Mutations in a minibinder against a Desulfonatronospira cytoplasmic protein

The target was a cytoplasmic protein from Desulfonatronospira, or possibly one domain of it.

Target sequence: MGKVTSLPGRNCVYYSFGRCKYEEYLNPGYQSSWQCRVLAFLEKDYDGLISKADAFDLSFDQVEKIWEKRFAGIGSWADLCGSYLPAGSEDDRCACLFGNACVLMMPECTGVCRLYRPRVQKDIES

Starting binder sequence: SISEYAKDFKKALANKDFKKVKELIKKYSKKEGLEAIDFFRSELDKVKDDFPKEVAKFNMDLDFYEEYFFKKQ

This is the structural model for those sequences.
Amino acid sequence: MGKVTSLPGRNCVYYSFGRCKYEEYLNPGYQSSWQCRVLAFLEKDYDGLISKADAFDLSFDQVEKIWEKRFAGIGSWADLCGSYLPAGSEDDRCACLFGNACVLMMPECTGVCRLYRPRVQKDIES
Amino acid sequence: SISEYAKDFKKALANKDFKKVKELIKKYSKKEGLEAIDFFRSELDKVKDDFPKEVAKFNMDLDFYEEYFFKKQ
């Protein structure tokens, strides 16, 4: 009931890992330097295969086989990114992803601000 | 918003500007995720009989983005 004098920003819908994702939420992909380096590597590798496939007139079946072999040889997310943080339960994708951007590249949260928007509480008993 | 990439995509298809179609797929599949990918598939399906090779190429690109950028399980 009583008001606390400190209002940390961690309950803001734009908060993640100490960072503010408001700009990426509002304008996805505007900051190209925020793209996840693993996903950027995958895209570059895929684009290279497609370019070669066009040059050598490969069939779609051949492209799929080559891509799966290349992808199996790329290694883990942790091998490609020193800041990798496992998301936990299901897949190897980084917990720091917001869409295909890395939250760790975004501006730091400094606490409650003009853009503050609290998360809706899911547990009513609190 | 959906209206921004949707208008440009429909115009590019109508004009047979396949370079622009590819650019929009790459840009907005990354920026807008599965919503944009689903939209692009729907529009490409409408013209697959007219441009079957081009549609197949674009669907391969969409499969790549869906599988590796926006895994769903």

All structures and effects described here were computed rather than measured, and real binding may differ.

The first design introduced Met60Leu/Asp61Glu/Phe64Tyr/Tyr65Gly into helix 4 of the starting binder, the initial baseline. Met60 had packed against target Phe60 and Val63, and Phe64 against target Leu42, Glu43, Tyr46 and Trp67. Asp61 and Tyr65 had hydrogen-bonded to target Tyr46 and Glu43, respectively. Computed binding went down. The complex could not be modelled reliably, and no single mutation could be blamed.

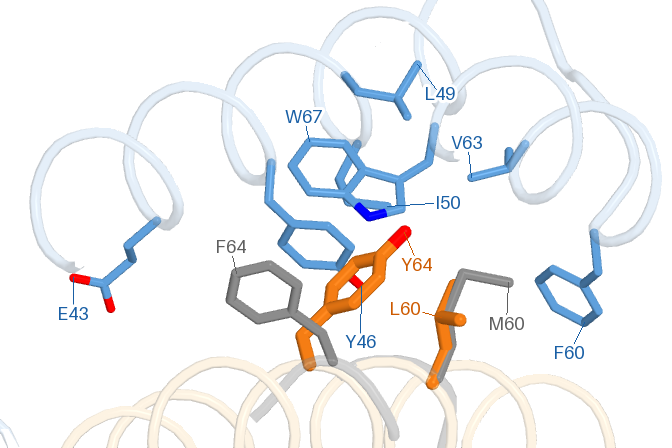
Phe64Tyr and Met60Leu overlaid on the baseline pose near target Tyr46, Phe60 and Trp67, with old side chains gray, new ones orange and target residues blue. Dashes in these pictures mark polar contacts in a single prediction; some don't hold up in repeat predictions, and the text doesn't count them.

Phe70Leu changed a helix 4 residue that only grazed target Asn100. It was predicted to impair binding. The binder's placement became uncertain, which so marginal a contact did not explain.

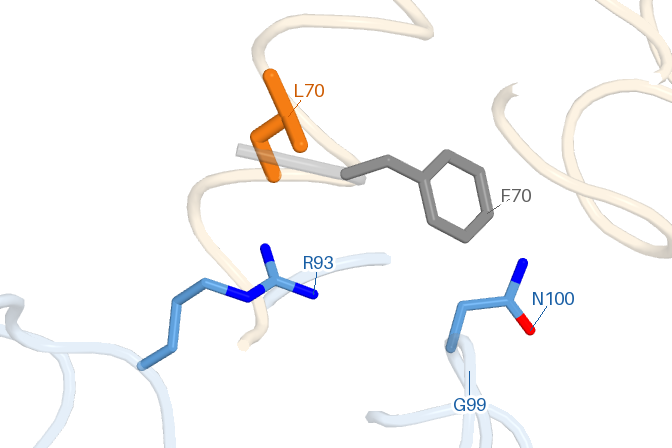
Phe70Leu overlaid on the baseline pose near target Arg93 and Asn100.

Phe69Leu replaced the neighboring ring, which lay against target Leu39 and Asn100. The result was a predicted loss. No dependable pose emerged; leucine may have covered this patch less fully.

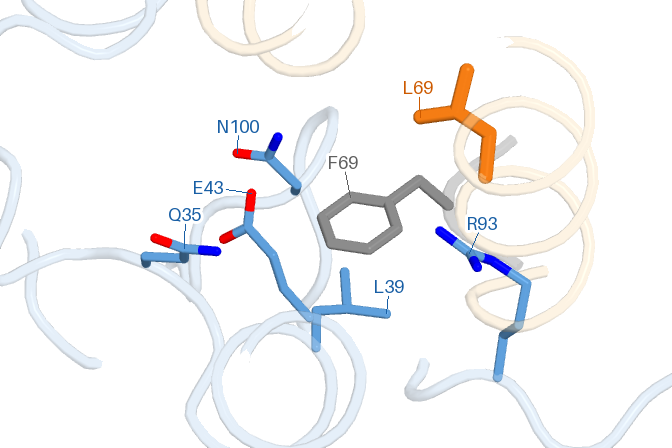
Phe69Leu overlaid on the baseline pose near target Leu39 and Asn100.

Ala56Arg/Met60Gln altered two helix 4 residues facing target Phe60, which Ala56 brushed and Met60 packed against. Computed binding fell. The interface was unresolved, perhaps because polar side chains suited this hydrophobic surface poorly.

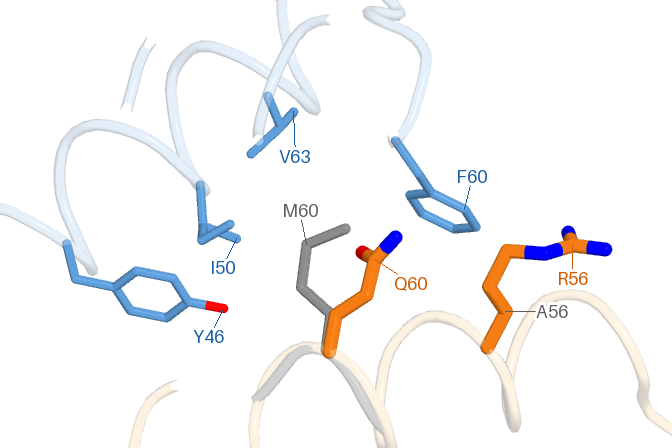
Met60Gln and Ala56Arg overlaid on the baseline pose near target Phe60 and Val63.

In Glu32Leu/Lys71Leu, the helix 2 glutamate had no lasting target contact, while the lysine, in the binder's terminal loop, rested against target Asp91. The pair was predicted to impair binding. No clear arrangement was found, though removing a positive charge beside an aspartate may have contributed.

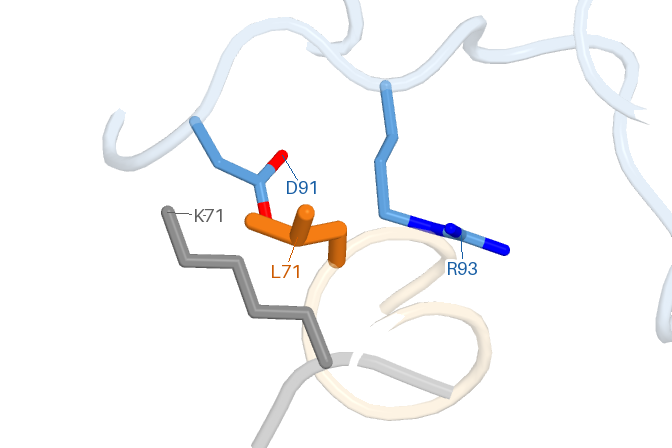
Lys71Leu overlaid on the baseline pose near target Asp91 and Arg93.

Phe69Ile again replaced the ring beside target Leu39 and Asn100. Computed binding went down. As with leucine, the pose was uncertain, suggesting that hydrophobicity alone could not substitute for the broad aromatic face.

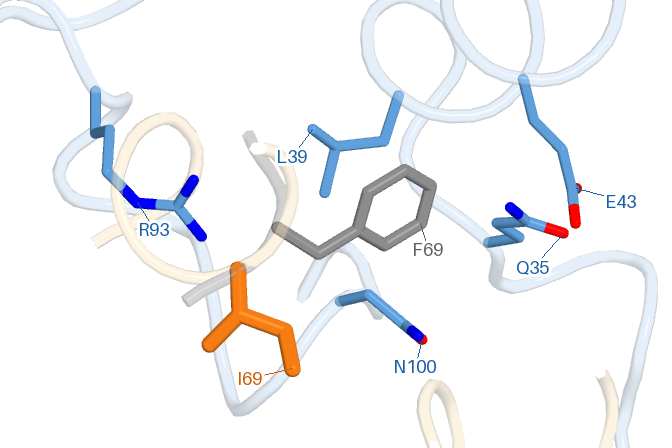
Phe69Ile overlaid on the baseline pose near target Leu39 and Asn100.

Lys57Gln/Phe64Tyr changed a helix 4 lysine salt-bridged to target Asp54, together with the ring lying among target Leu42, Glu43, Tyr46 and Trp67. A predicted loss followed. Without a reliable model, either the missing charge or the added hydroxyl could have been responsible.

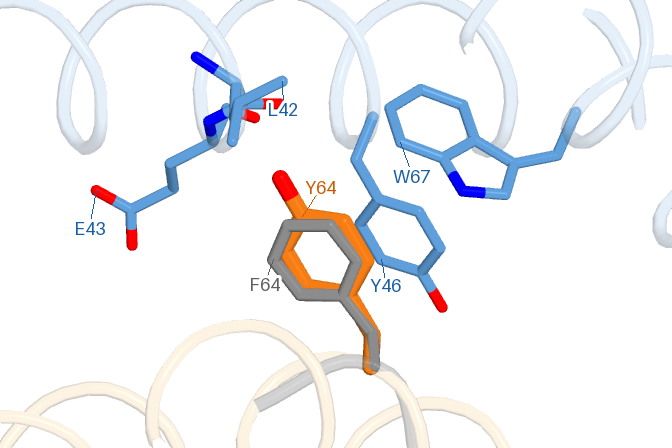
Phe64Tyr overlaid on the baseline pose near target Leu42, Tyr46 and Trp67.

Lys22Arg changed a helix 2 residue with no persistent target contact. Computed binding went up sharply, and this design became the baseline. Arg22 formed a salt bridge with target Asp47. Since the charge was unchanged, the benefit probably came from arginine's longer reach and its flat guanidinium group, which pairs well with carboxylates.

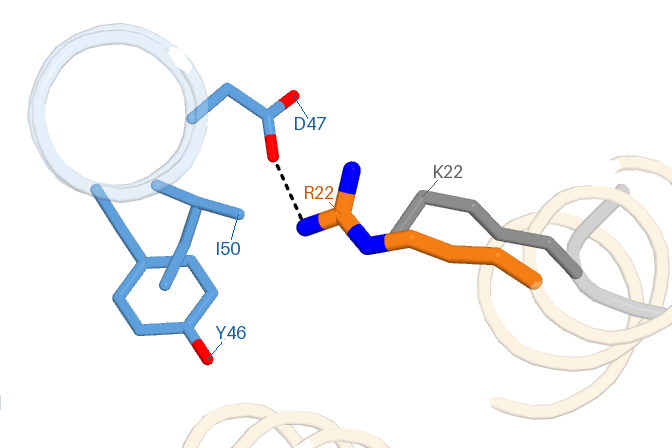
Lys22Arg beside target Tyr46, Asp47 and Ile50.

The next design carried Lys31Ile/Met60Tyr/Asp61Leu/Phe69Glu. Lys31, in helix 2, had skimmed target Pro28. Met60 had packed against target Tyr46, Phe60 and Val63, Asp61 had hydrogen-bonded to target Tyr46, and Phe69 had contacted target Leu39, Glu43, Arg93 and Asn100. The predicted loss was large. The pose was unreliable; placing a glutamate near target Glu43 was one plausible cause among several.

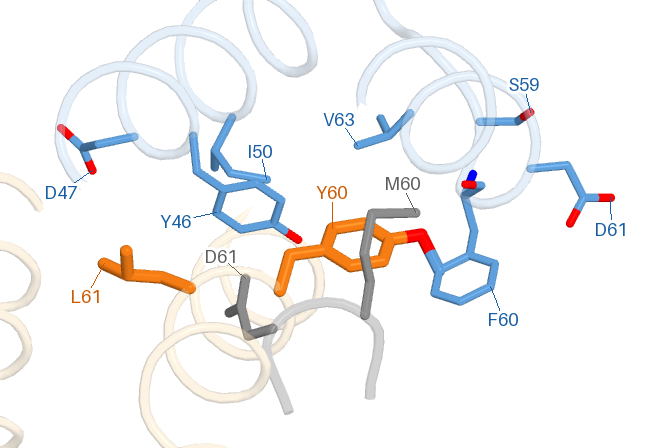
Met60Tyr and Asp61Leu near target Tyr46, Ile50, Phe60 and Val63.

Lys30His replaced a helix 2 lysine that formed a salt bridge with target Glu43 and a backbone hydrogen bond with target Asn100. It was predicted to impair binding severely. His30 hydrogen-bonded to target Gln35 and Asn100 but lost Glu43, and binder Met60 and Lys71 lost packing against target Tyr46 and Arg93, respectively. Hydrogen bonds from a shorter, mostly neutral side chain apparently could not replace the ion pair.

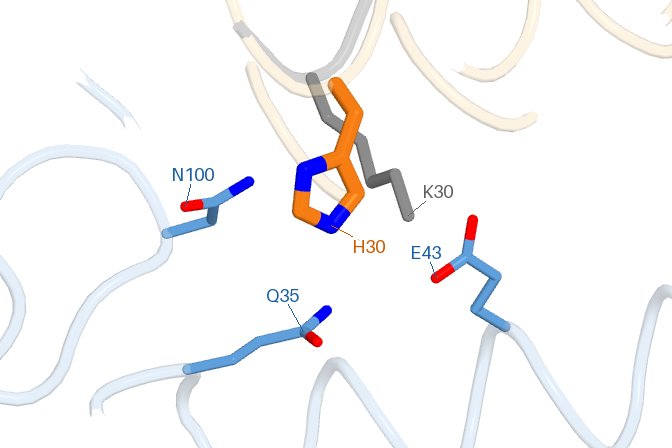
Lys30His beside target Gln35, Glu43 and Asn100.

Met60Ala shortened the side chain lying against target Tyr46, Phe60 and Val63. Computed binding dropped steeply. The binder had no well-defined placement, probably because a methyl group left this hydrophobic space unfilled.

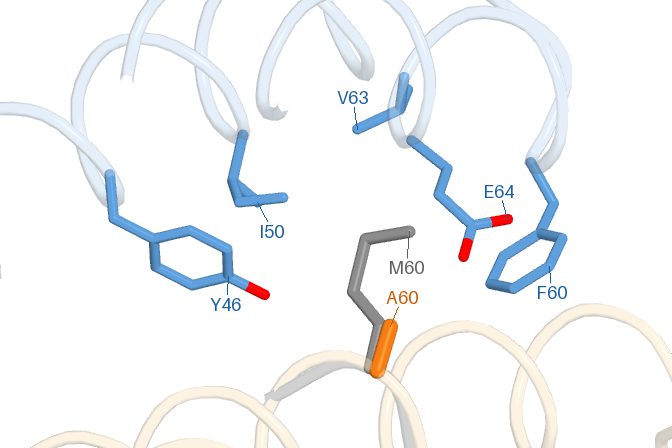
Met60Ala overlaid on the baseline pose near target Tyr46, Phe60 and Val63.

Lys26His/Phe64Arg changed a helix 2 lysine paired with target Asp47 and the ring nestled against target Leu42, Glu43, Tyr46 and Trp67. The outcome was a large predicted loss. No credible complex was obtained. Giving up a salt bridge and putting a charge into a largely hydrophobic site could each have been costly.

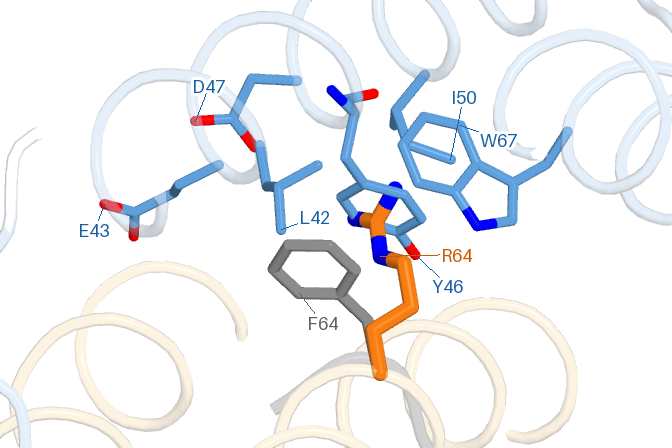
Phe64Arg overlaid on the baseline pose near target Leu42, Glu43, Tyr46 and Trp67.

In Lys11Arg/Lys53Arg/Asp61Ile/Gln73His, only Asp61 had previously held a steady contact, hydrogen-bonding to target Tyr46. The other positions lay in helix 1, helix 4 and the terminal loop, respectively. The combination was predicted to improve binding, and all four mutations entered the baseline. Ile61 packed against target Ile50, while Arg53 lay against target Phe60 and hydrogen-bonded to the backbone of target Leu58. His73 just reached target Asp91, and Arg11 made no lasting contact. Binder Arg22 added hydrogen bonds to target Ser51 and the Asp47 backbone, although Met60 and Lys71 lost some packing. Broader coverage of target Ile50 and Phe60 may have helped, but no mutation was tested separately.

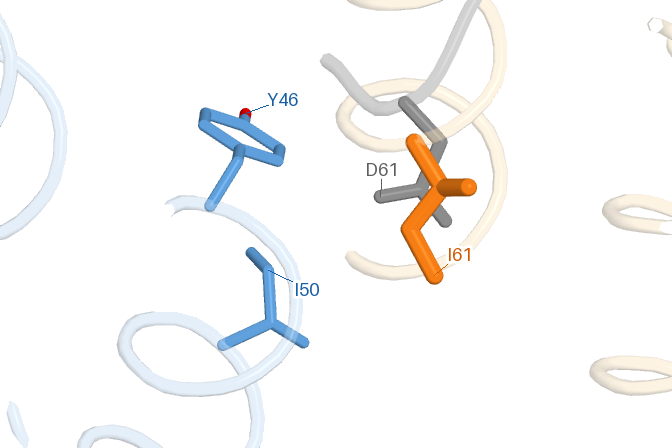
Asp61Ile beside target Tyr46 and Ile50.

Tyr65His/Phe69Leu replaced two helix 4 rings. Tyr65 had packed against and hydrogen-bonded to target Glu43, and Phe69 had touched target Gln35, Leu39, Glu43 and Asn100. Computed binding went down. His65 scarcely reached Glu43, while Leu69 packed only against Leu39 and made a backbone hydrogen bond to target Arg93. Binder Tyr68 also lost its packing against target Trp67. The smaller side chains seemed to cover too little surface.

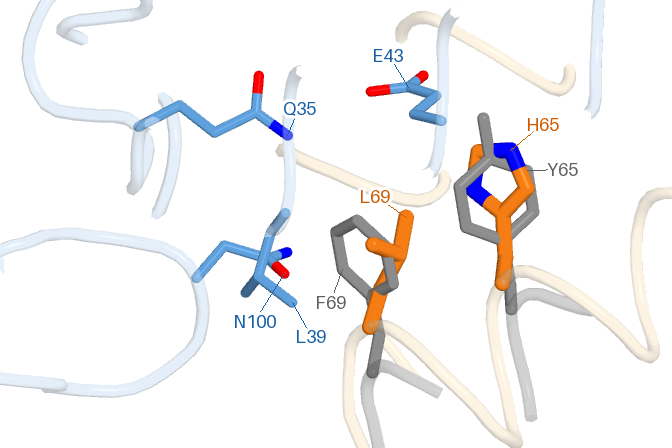
Phe69Leu and Tyr65His near target Leu39, Glu43 and Asn100.

Phe64Ile exchanged the ring against target Leu42, Glu43 and Tyr46 for a branched aliphatic group. It was predicted to impair binding greatly. The pose became doubtful, suggesting that this site required phenylalanine's shape as well as its hydrophobicity.

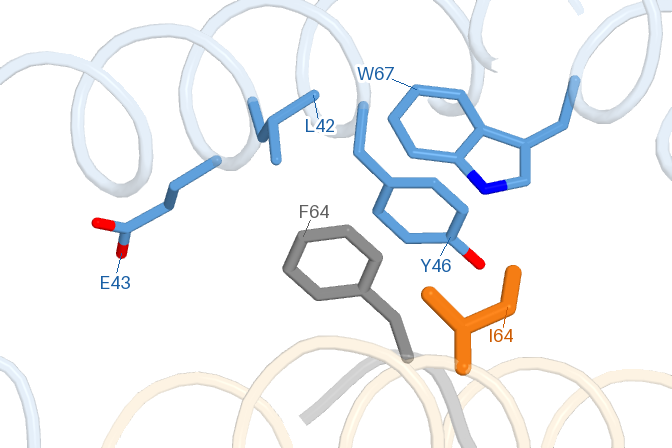
Phe64Ile beside target Leu42, Glu43, Tyr46 and Trp67.

Arg22Thr/Lys30Arg altered two basic residues in helix 2. Arg22 had engaged target Asp47, Ile50 and Ser51, and Lys30 had formed a salt bridge with target Glu43. This design gave a predicted loss. Arg30 kept the bridge and hydrogen-bonded to target Gln35 and Asn100, whereas Thr22 held no steady contact. Position 22 was therefore the likelier cause, in keeping with the earlier effect of arginine there.

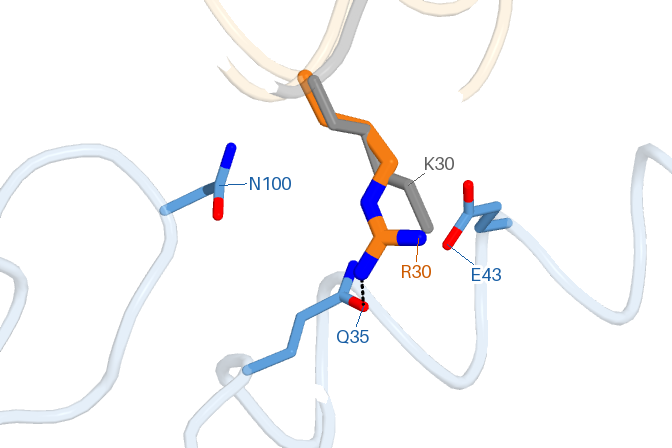
Lys30Arg beside target Gln35, Glu43 and Asn100.

Ser29Thr/Lys31Thr changed two helix 2 residues, of which only Lys31 consistently touched the target, at Gly29. Computed binding went up, and both mutations joined the baseline. Thr31 packed against target Gly29 and Tyr30, while Thr29 made no persistent contact. Binder His73 gained packing against target Arg93, and Lys30 lost its packing against target Glu43 but kept the salt bridge. A compact threonine may have fitted the target loop more closely, although the two mutations were not separated.

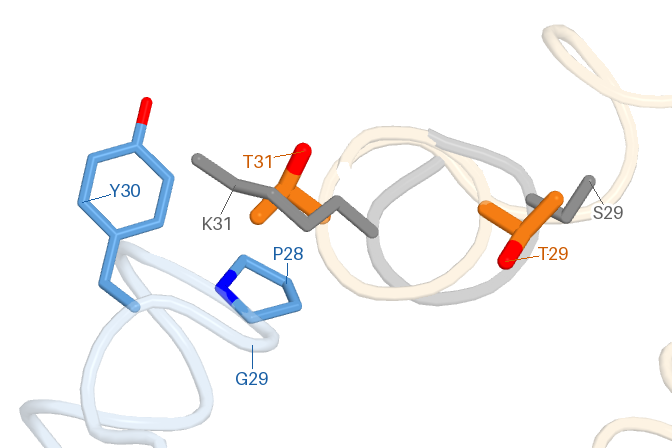
Lys31Thr and Ser29Thr near target Pro28, Gly29 and Tyr30.

Phe64Tyr, now on its own, added a hydroxyl to the ring contacting target Leu42, Glu43, Tyr46 and Trp67. The predicted loss was large. No trustworthy pose remained, possibly because the site had no room or bonding partner for the hydroxyl. This mutation may also have contributed to both earlier losses in which it appeared.

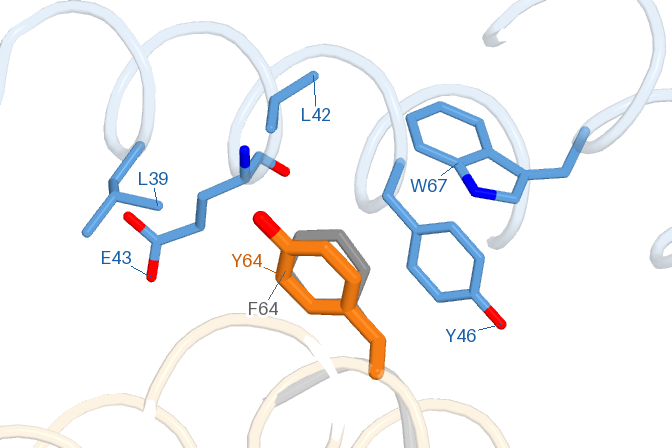
Phe64Tyr overlaid on the baseline pose near target Leu42, Glu43, Tyr46 and Trp67.

The best design overall carried Lys11Arg/Lys22Arg/Ser29Thr/Lys31Thr/Lys53Arg/Asp61Ile/Gln73His. Its interface was modelled with confidence, and its computed binding was far above that of the starting binder.

Final binder sequence: SISEYAKDFKRALANKDFKKVRELIKKYTKTEGLEAIDFFRSELDKVKDDFPREVAKFNMILDFYEEYFFKKH

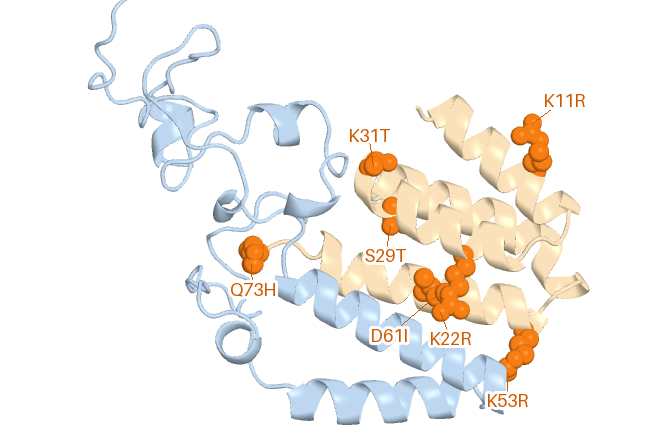
The final complex, with the target pale blue, the binder pale orange and side chains that differ from the start as orange spheres.

Overall, the predictions favored large hydrophobic side chains on binder helix 4: Phe64 against target Leu42, Tyr46 and Trp67, Met60 against target Phe60 and Val63, and Phe69 against target Leu39 and Asn100. Binder Tyr65 engaged target Glu43, and Tyr68, which was never mutated, covered target Trp67 and Phe71. Long, positively charged side chains were favored opposite the target's acidic residues, most clearly Arg22 at Asp47 and Lys30 at Glu43, with Lys26 also pairing with Asp47 and Lys57 with Asp54. Binder Thr31, Arg53, Ile61 and His73 added contacts but were supported only in combination. The predictions argued against shrinking Met60, substituting tyrosine or isoleucine for Phe64, placing leucine or isoleucine at positions 69 or, in leucine's case, 70, and exchanging the charge of Lys30 for histidine's hydrogen bonds.